# Mutating a nanobody against a Bacillota DUF370 protein

The target is a DUF370 domain-containing protein from Bacillota.

Target sequence: MFIHLSNNESVSEKNIVGIFNLETASMQSDTREFLKQKQKELRTVSLGDDIPEAFVLCDDEYAETVYFTCISAKALAKRGQKAL

Starting nanobody, numbered sequentially along the chain: QVQLVESGGGVVQTGDSLMLSCTVSGHTSGIGSAGWFRQTPRKQREFVAAIRLSDGSAIYGNSVKGRFTVSRDNAKNMVYLRMNSLKPEDTAVYFCAVSSTSNIGPNFYYLADYWGQGTQVTVSS

Here is the predicted structure of the unmutated complex.
């Protein structure tokens, strides 16, 4: 099953390690340093044209990738449940 | 330690131009990118522009693209925002920020290392 992170980007649910609210998660210094390191490694993807609401950590056969999305963490979590 | 001071804000009329300056002082050698954000009365915070200091590459928020230009003067440790064709919707407190990374984009908001105090821009009809 795939979850849409934007109009043009979706990821396999099985590759999702976590979905994080950026406002609250970025209050933790370990989280900010993790995100900075991923950005230095060129392992981040910005989806949308404004300040993101959430990030999605994905782990596939190649590497971890962080997706920044303007869709809230709550809304993304609901998309993962829609196949009921 | 780095300090940022915005200047150049004020009250202008619809259609006017204005240039904001961000003076970056302190230990600046590790800074790779700079950006501008704004907080409007109607929205929390909005991405305006960001620039990679090494090559001047820039990205803009959709609401300002084509009207605003971000630039830098590395010799003076200055970052600028030229705002043309100003609209009442551009009324906001404008903040500059810098990051040790050289990547740019709206996620810069969460990765910036230092922030300025902000400067008010008010656009009258």
């Amino acid at each position: 099953m795939f979850i849409h992170l934007s109009n043009n980007e979706s990821v396999s649910e099985k590759n999702i390690v976590g979905i994080f609210n950026l406002e609250t998660a970025s209050m933790q210094s370990d989280t900010r340093e993790f995100l900075k390191q991923k950005q230095k490694e060129l392992r981040t993807v910005s989806l949308g044209d404004d300040i993101p609401e959430a990030f999605v950590l994905c782990d596939d056969e190649y590497a971890e990738t962080v997706y920044f999305t303007c869709i809230s963490a709550k809304a993304l979590a609901k998309r993962g449940q829609k196949a009921l | 330690q780095v300090q940022l001071v915005e200047s150049g804000g004020g009250v202008v009329q619809t259609g006017d131009s204005l240039m904001l300056s961000c003076t970056v002082s302190g230990h600046t050698s590790g800074i790779g990118s700079a950006g501008w954000f704004r907080q409007t009365p109607r929205k929390q915070r909005e991405f305006v522009a960001a620039i990679r200091l090494s090559d001047g590459s820039a990205i803009y928020g959709n609401s300002v693209k084509g009207r605003f230009t971000v630039s830098r003067d590395n010799a003076k440790n200055m970052v600028y925002l030229r705002m043309n064709s100003l609209k009442p919707e551009d009324t906001a407190v404008y903040f500059c920020a810098v990051s040790s990374t050289s990547n740019i984009g709206p996620n810069f908001y969460y990765l910036a290392d230092y922030w300025g105090q902000g400067t008010q821009v008010t656009v009258s009809s």

All structures and binding calls here come from prediction, not measurement.

## Step 1: P106R

Pro106, in the binder's CDR3, rests against the target's loop residues Asp49 and Asp50. With P106R, predicted affinity falls far below that of the starting design, which remains the reference.

Arginine looks like a natural partner for aspartates, but the mutant yields no reliable pose, so there are no contacts to interpret. Its long side chain may simply not fit here.

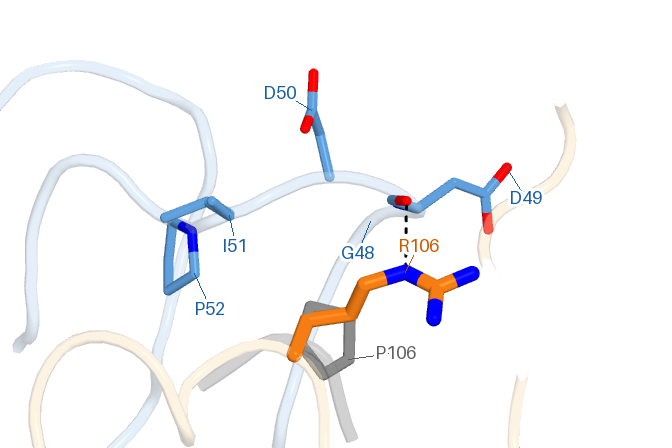
P106R beside target residues Asp49 and Asp50, with the old side chain gray, the new one orange and the target's residues blue. Here and below, any dashes link polar atoms that lie close in one sampled model; only those that persist from model to model count as bonds in the text.

## Step 2: P106T

P106T puts a small polar residue in place of the same proline, against the target's Asp49 and Asp50. The predicted verdict is an equivalent binder, so the proline stays.

Threonine keeps both neighbors and hydrogen-bonds to the Asp50 backbone. Elsewhere, binder Thr101 meets target Gln39, while binder Asn107 leaves target Pro52. These gains and losses may roughly cancel.

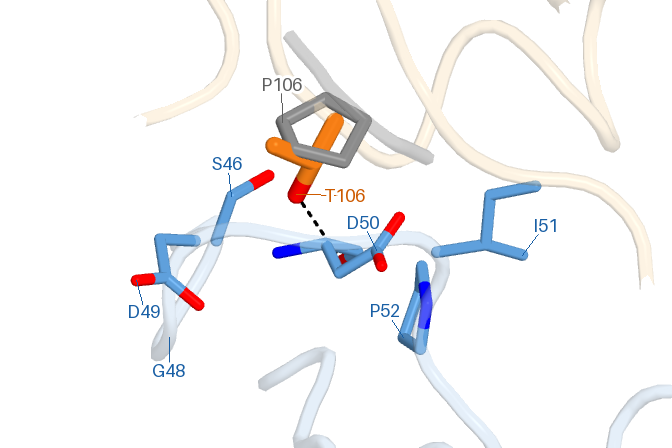
P106T with the target loop from Gly48 to Pro52.

## Step 3: N107W

The binder's Asn107, also in CDR3, hydrogen-bonds to target Gln39 and lies against Pro52 and Phe68. If N107W is introduced, binding is predicted to improve, and this becomes the reference.

Tryptophan gives up the hydrogen bond but packs against the same residues. Its broad ring probably covers the nonpolar proline and phenylalanine better than a small amide can. The binder's Tyr110 also reaches target Glu23, and its Leu111 reaches target Arg32, suggesting that the loop settles more closely.

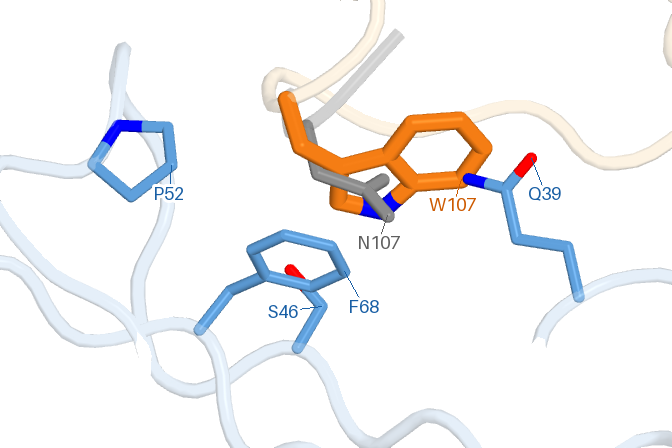
N107W among target residues Gln39, Pro52 and Phe68.

## Step 4: S100D

Ser100 in the binder's CDR3 only grazes Lys36, on a target helix. With S100D, the binder is expected to hold the target about as before, and the mutation is not kept.

The aspartate does form a salt bridge with Lys36. That lysine already pairs with binder Asp113, however, and the new bridge may only just repay the cost of stripping water from another charge.

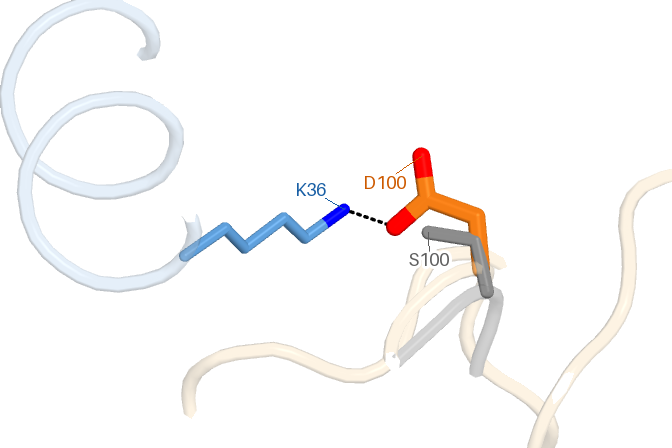
S100D next to the target's Lys36.

## Step 5: Y109V and L111M

Y109V and L111M change CDR3 together. Tyr109 lies against the target's Ile51, and Leu111 against its helical residues Arg32, Leu35 and Lys36. Predicted affinity drops sharply, and the reference is unchanged.

Valine still touches Ile51, while methionine keeps Leu35 and Lys36 but trades Arg32 for Gln39 and Phe68. In the binder's framework, Phe47 shifts toward target Ile51, losing its packing and backbone hydrogen bond with Asp50. The binder seems to sit differently, and new hydrogen bonds elsewhere do not compensate. Neither mutation can be blamed individually.

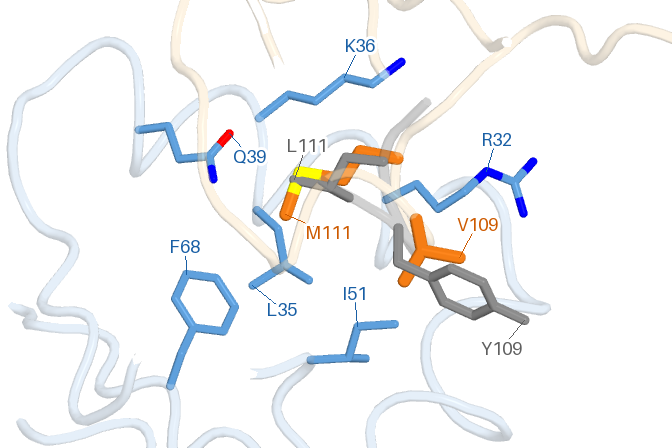
Y109V and L111M with target residues Arg32, Leu35, Lys36, Gln39, Ile51 and Phe68.

## Step 6: S99G

The binder's Ser99, near the start of CDR3, has no persistent contact with the target. For S99G, the computed verdict is an improved binder, and it becomes the reference, carrying Trp107 along.

Glycine makes no persistent contact either, so the contacts do not explain the gain. Removing the side chain might let the loop adopt its bound shape with less strain.

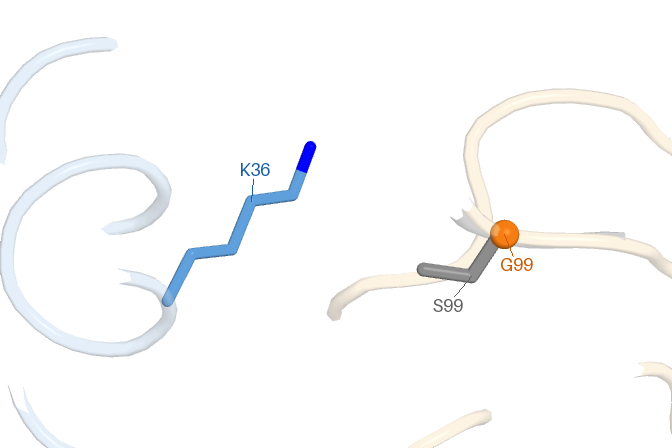
S99G with the target's Lys36.

## Step 7: S100D

S100D returns, now next to Gly99, replacing a serine that still just brushes target Lys36. If it is introduced here, predicted binding stays about the same, so Ser100 remains.

The salt bridge to Lys36 forms again, while binder Thr101 loses its contact with that lysine. In both backgrounds, an attractive charge pair brings no evident benefit.

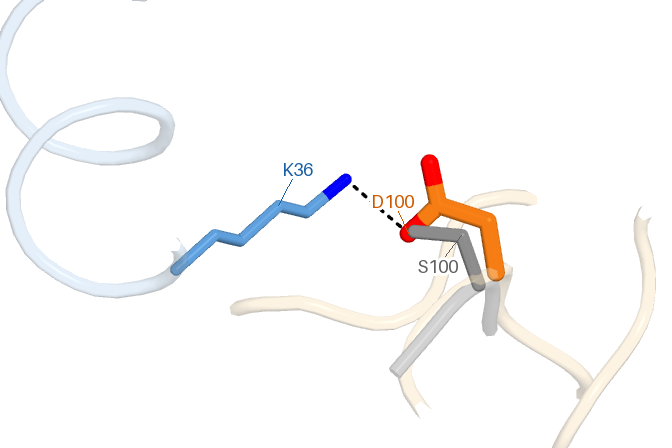
S100D beside target Lys36.

## Step 8: L111H

L111H replaces the binder leucine that sits against the target's Arg32, Leu35 and Lys36. The binder is now predicted to bind far less tightly, and the leucine stays.

Histidine retains only Lys36. Binder Trp107 picks up target Leu35 and Lys36 and a hydrogen bond to Gln39, without rescuing the design. A flat, polar ring probably fits poorly on a patch made of leucine and the hydrocarbon stems of arginine and lysine.

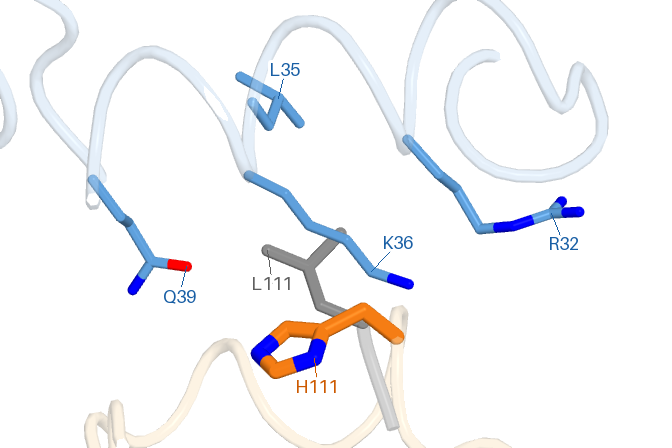
L111H with target residues Arg32, Leu35, Lys36 and Gln39.

## Step 9: Y110I

Tyr110 in the binder's CDR3 spans the target's helical Leu22, Glu23 and Ser26 and its loop residues Ile51 and Pro52, and hydrogen-bonds to the Pro52 backbone. With Y110I, modelled affinity is greatly diminished, and the reference stands.

The prediction settles on no dependable complex. Isoleucine is hydrophobic but lacks tyrosine's reach and hydroxyl, so it presumably cannot bridge helix and loop.

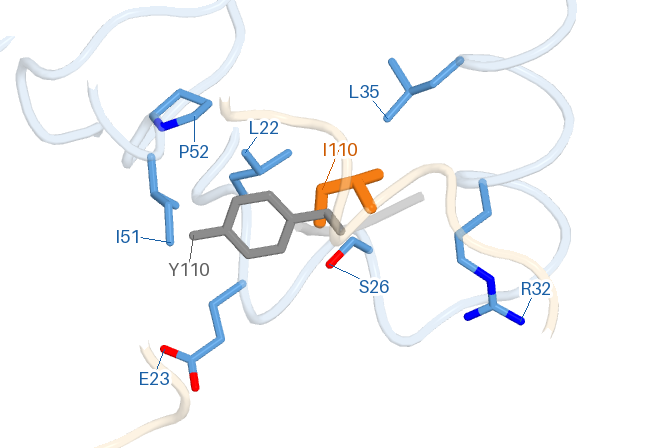
Y110I with target residues Leu22, Glu23, Ser26, Ile51 and Pro52.

## Step 10: S100N

S100N puts a neutral amide where the binder's serine skims target Lys36. The variant is predicted to be an equivalent binder and is not carried forward.

Asparagine finds no lasting contact. Since serine, aspartate and asparagine fare alike, this position seems to contribute little.

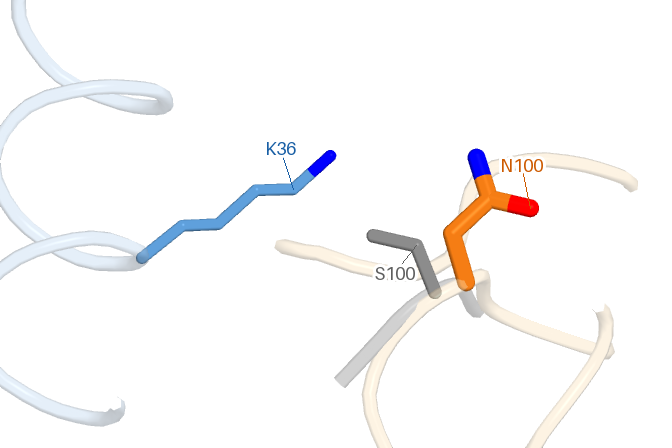
S100N near the target's Lys36.

## Step 11: N103F and F108L

In CDR3, Asn103 lies against the target's Gln39, while Phe108 has no regular contact with the target. If N103F and F108L are introduced together, binding is expected to strengthen. Both join Gly99 and Trp107 in the new reference.

Phe103 keeps Gln39 and extends to Lys40 and Leu42, where the target helix gives way to a loop. Leu108 stays clear of the target, and binder Pro106 lets go of target Asp49. Burying nonpolar surface under the new ring is a plausible explanation, but the mutations are not tested separately, and Leu108 could act through loop shape.

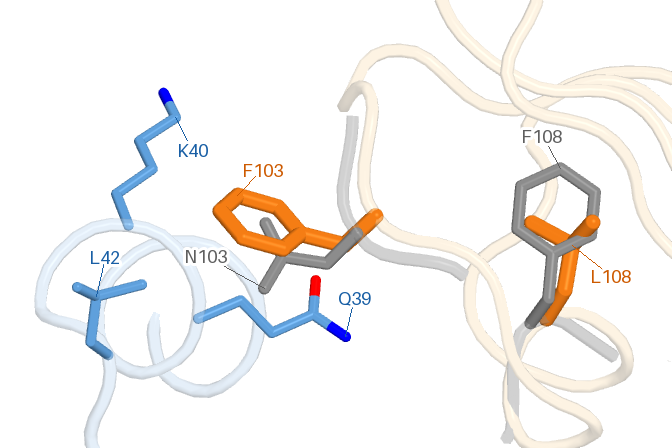
N103F and F108L with target residues Gln39, Lys40 and Leu42.

## Step 12: W107K

W107K swaps the binder's tryptophan, which covers target Gln39, Pro52 and Phe68, for a flexible, charged chain. The mutant is predicted to bind much more weakly, so Trp107 is retained.

Lysine still touches Pro52 and Phe68 and hydrogen-bonds to target Ser46, but it loses Gln39. Binder Phe47 and Phe103 also stop packing against target Asp50 and Lys40, respectively. As with asparagine, a hydrogen bond seems a poor substitute for a broad aromatic face.

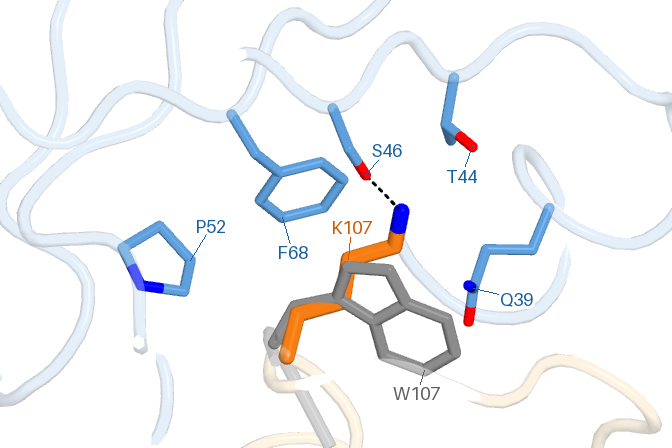
W107K with target residues Gln39, Ser46, Pro52 and Phe68.

## Step 13: S100N and Y110T

S100N changes the binder serine at the fringe of target Lys36, and Y110T changes the tyrosine linking the target's Leu22 helix to Ile51 and Pro52. Computed affinity falls steeply, and neither is kept.

Asn100 again has no stable partner. Thr110 touches only Leu22, and the hydrogen bond to Pro52 is gone. Binder Trp107 shifts toward target Thr44 and Ser46, while binder Phe103 leaves target Lys40 and Leu42. Because S100N alone is neutral, Y110T is the likely cause: a hydroxyl on a short side chain apparently cannot replace tyrosine.

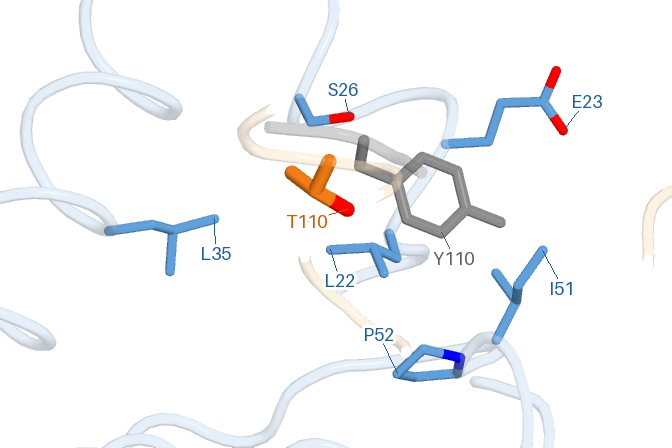
Y110T with target residues Leu22, Glu23, Ser26, Ile51 and Pro52.

## Step 14: L111Y

L111Y places a larger, aromatic side chain where the binder's leucine meets target Arg32, Leu35 and Lys36. The predicted verdict is a severely impaired binder, and the reference holds.

Tyrosine touches Lys36 and Gln39 but abandons Arg32 and Leu35. A new salt bridge between the binder's framework Lys43 and target Asp50 does not make up for it. Like histidine, this ring appears to be the wrong shape for leucine's seat.

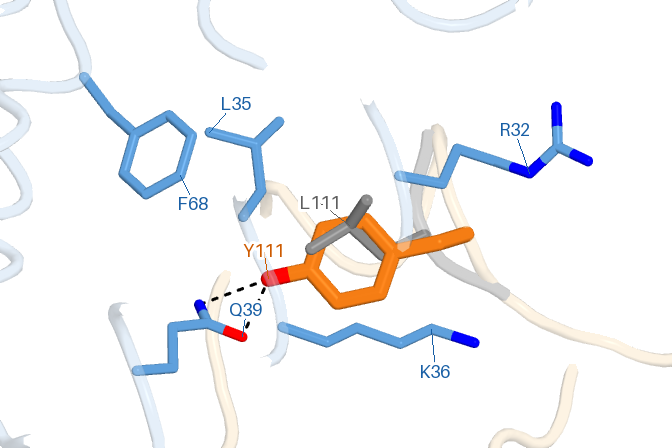
L111Y with target residues Arg32, Leu35, Lys36 and Gln39.

## Step 15: P106E

In the current reference, the binder's Pro106 contacts only target Asp50. If P106E is introduced, binding is predicted to weaken greatly, so the proline stays.

Glutamate lies against both Asp49 and Asp50, where like charges probably repel. Binder Thr101 gains a hydrogen bond to target Gln39, and binder Phe103 slips off target Lys40. Arginine also fares badly here, so length or loop geometry may matter as well as charge.

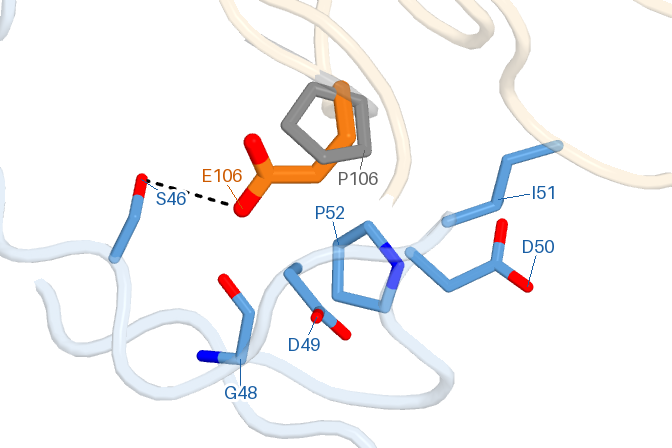
P106E beside the target's Asp49 and Asp50.

## Step 16: L111G

L111G removes the binder side chain resting on the target's Arg32, Leu35 and Lys36. The binder is expected to grip the target far more weakly, and the mutation is dropped.

Glycine scarcely reaches Lys36. Other contacts rearrange, with binder Trp107 reaching target Leu22 and binder Phe103 losing target Lys40 and Leu42. Leucine probably both covers the helix and helps hold CDR3 in place.

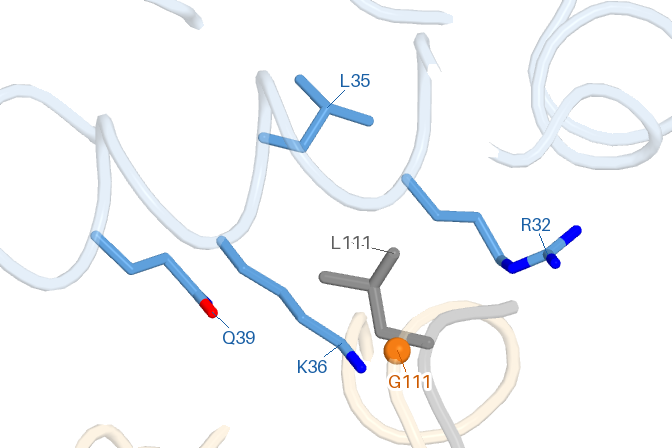
L111G with target residues Arg32, Leu35, Lys36 and Gln39.

## Step 17: F103L and L111Y

F103L shrinks the binder side chain covering target Gln39, Lys40 and Leu42, while L111Y enlarges the one on Arg32, Leu35 and Lys36. Predicted affinity is far below that of the reference, which is unchanged.

Leu103 reaches only Gln39. Tyr111 contacts Arg32, Lys36 and Gln39, hydrogen-bonding to the glutamine, but again misses Leu35. L111Y alone already causes a large predicted loss, so the cost of F103L cannot be judged.

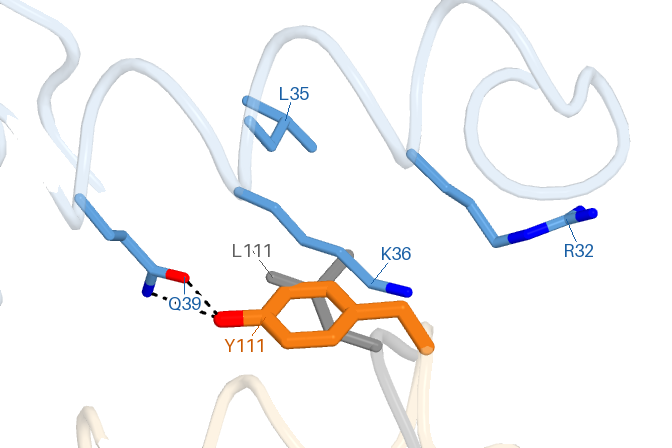
L111Y among the target's Arg32, Leu35, Lys36 and Gln39.

## Step 18: P106V

P106V exchanges the binder proline beside target Asp50 for a small, branched hydrophobic residue. The modelled verdict is a much weaker binder, and Pro106 is kept.

Valine touches the target loop all the way from Asp49 to Pro52, yet binder Phe47 stops packing against Asp50 and binder Trp107 loses Pro52. It may crowd out more useful neighbors. The similarly sized threonine is tolerated, perhaps thanks to its hydrogen bond, although that comparison uses the starting design.

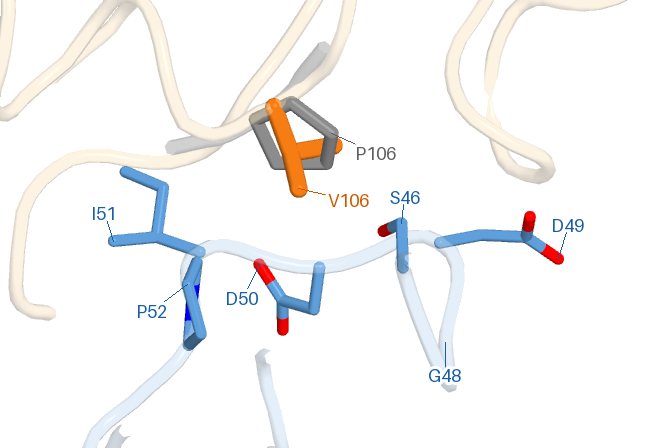
P106V against the target loop from Asp49 to Pro52.

## What this target wants from a binder

The best design is the reference from step 11, carrying S99G, N103F, N107W and F108L. It is predicted to bind far better than the starting nanobody, with a confidently modelled interface.

Final sequence: QVQLVESGGGVVQTGDSLMLSCTVSGHTSGIGSAGWFRQTPRKQREFVAAIRLSDGSAIYGNSVKGRFTVSRDNAKNMVYLRMNSLKPEDTAVYFCAVGSTSFIGPWLYYLADYWGQGTQVTVSS

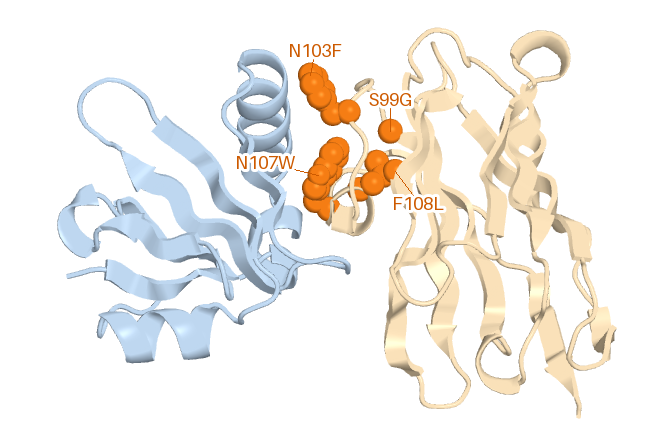
The final complex, with the target pale blue, the binder pale orange and the side chains that differ from the start as orange spheres.

The predictions favor a CDR3 that lays well-fitted aromatic and aliphatic side chains across the target's helices and its Asp49–Pro52 loop. The binder's position 110 wants tyrosine, long enough to span Leu22 to Pro52 and hydrogen-bond to the backbone there. Position 107 wants tryptophan over Gln39, Pro52 and Phe68. Position 111 wants leucine on Arg32, Leu35 and Lys36, where histidine, tyrosine and glycine all do much worse. Phe103, over Gln39, Lys40 and Leu42, is favored in combination with Leu108, and Gly99 helps without a steady contact of its own.

Around this core, the binder's Phe37, Arg45 and Tyr109 meet target Ile51, its Phe47 and Asn62 hold Asp50 and Asp49, and its Asp113 pairs with Lys36. None of these is tested on its own.

The predictions argue against shortening binder Tyr110, putting lysine at 107, or replacing Pro106 with arginine, glutamate or valine. They also give no reward for an extra salt bridge from position 100. On this surface, they favor preserving close packing over adding charge pairs or hydrogen bonds.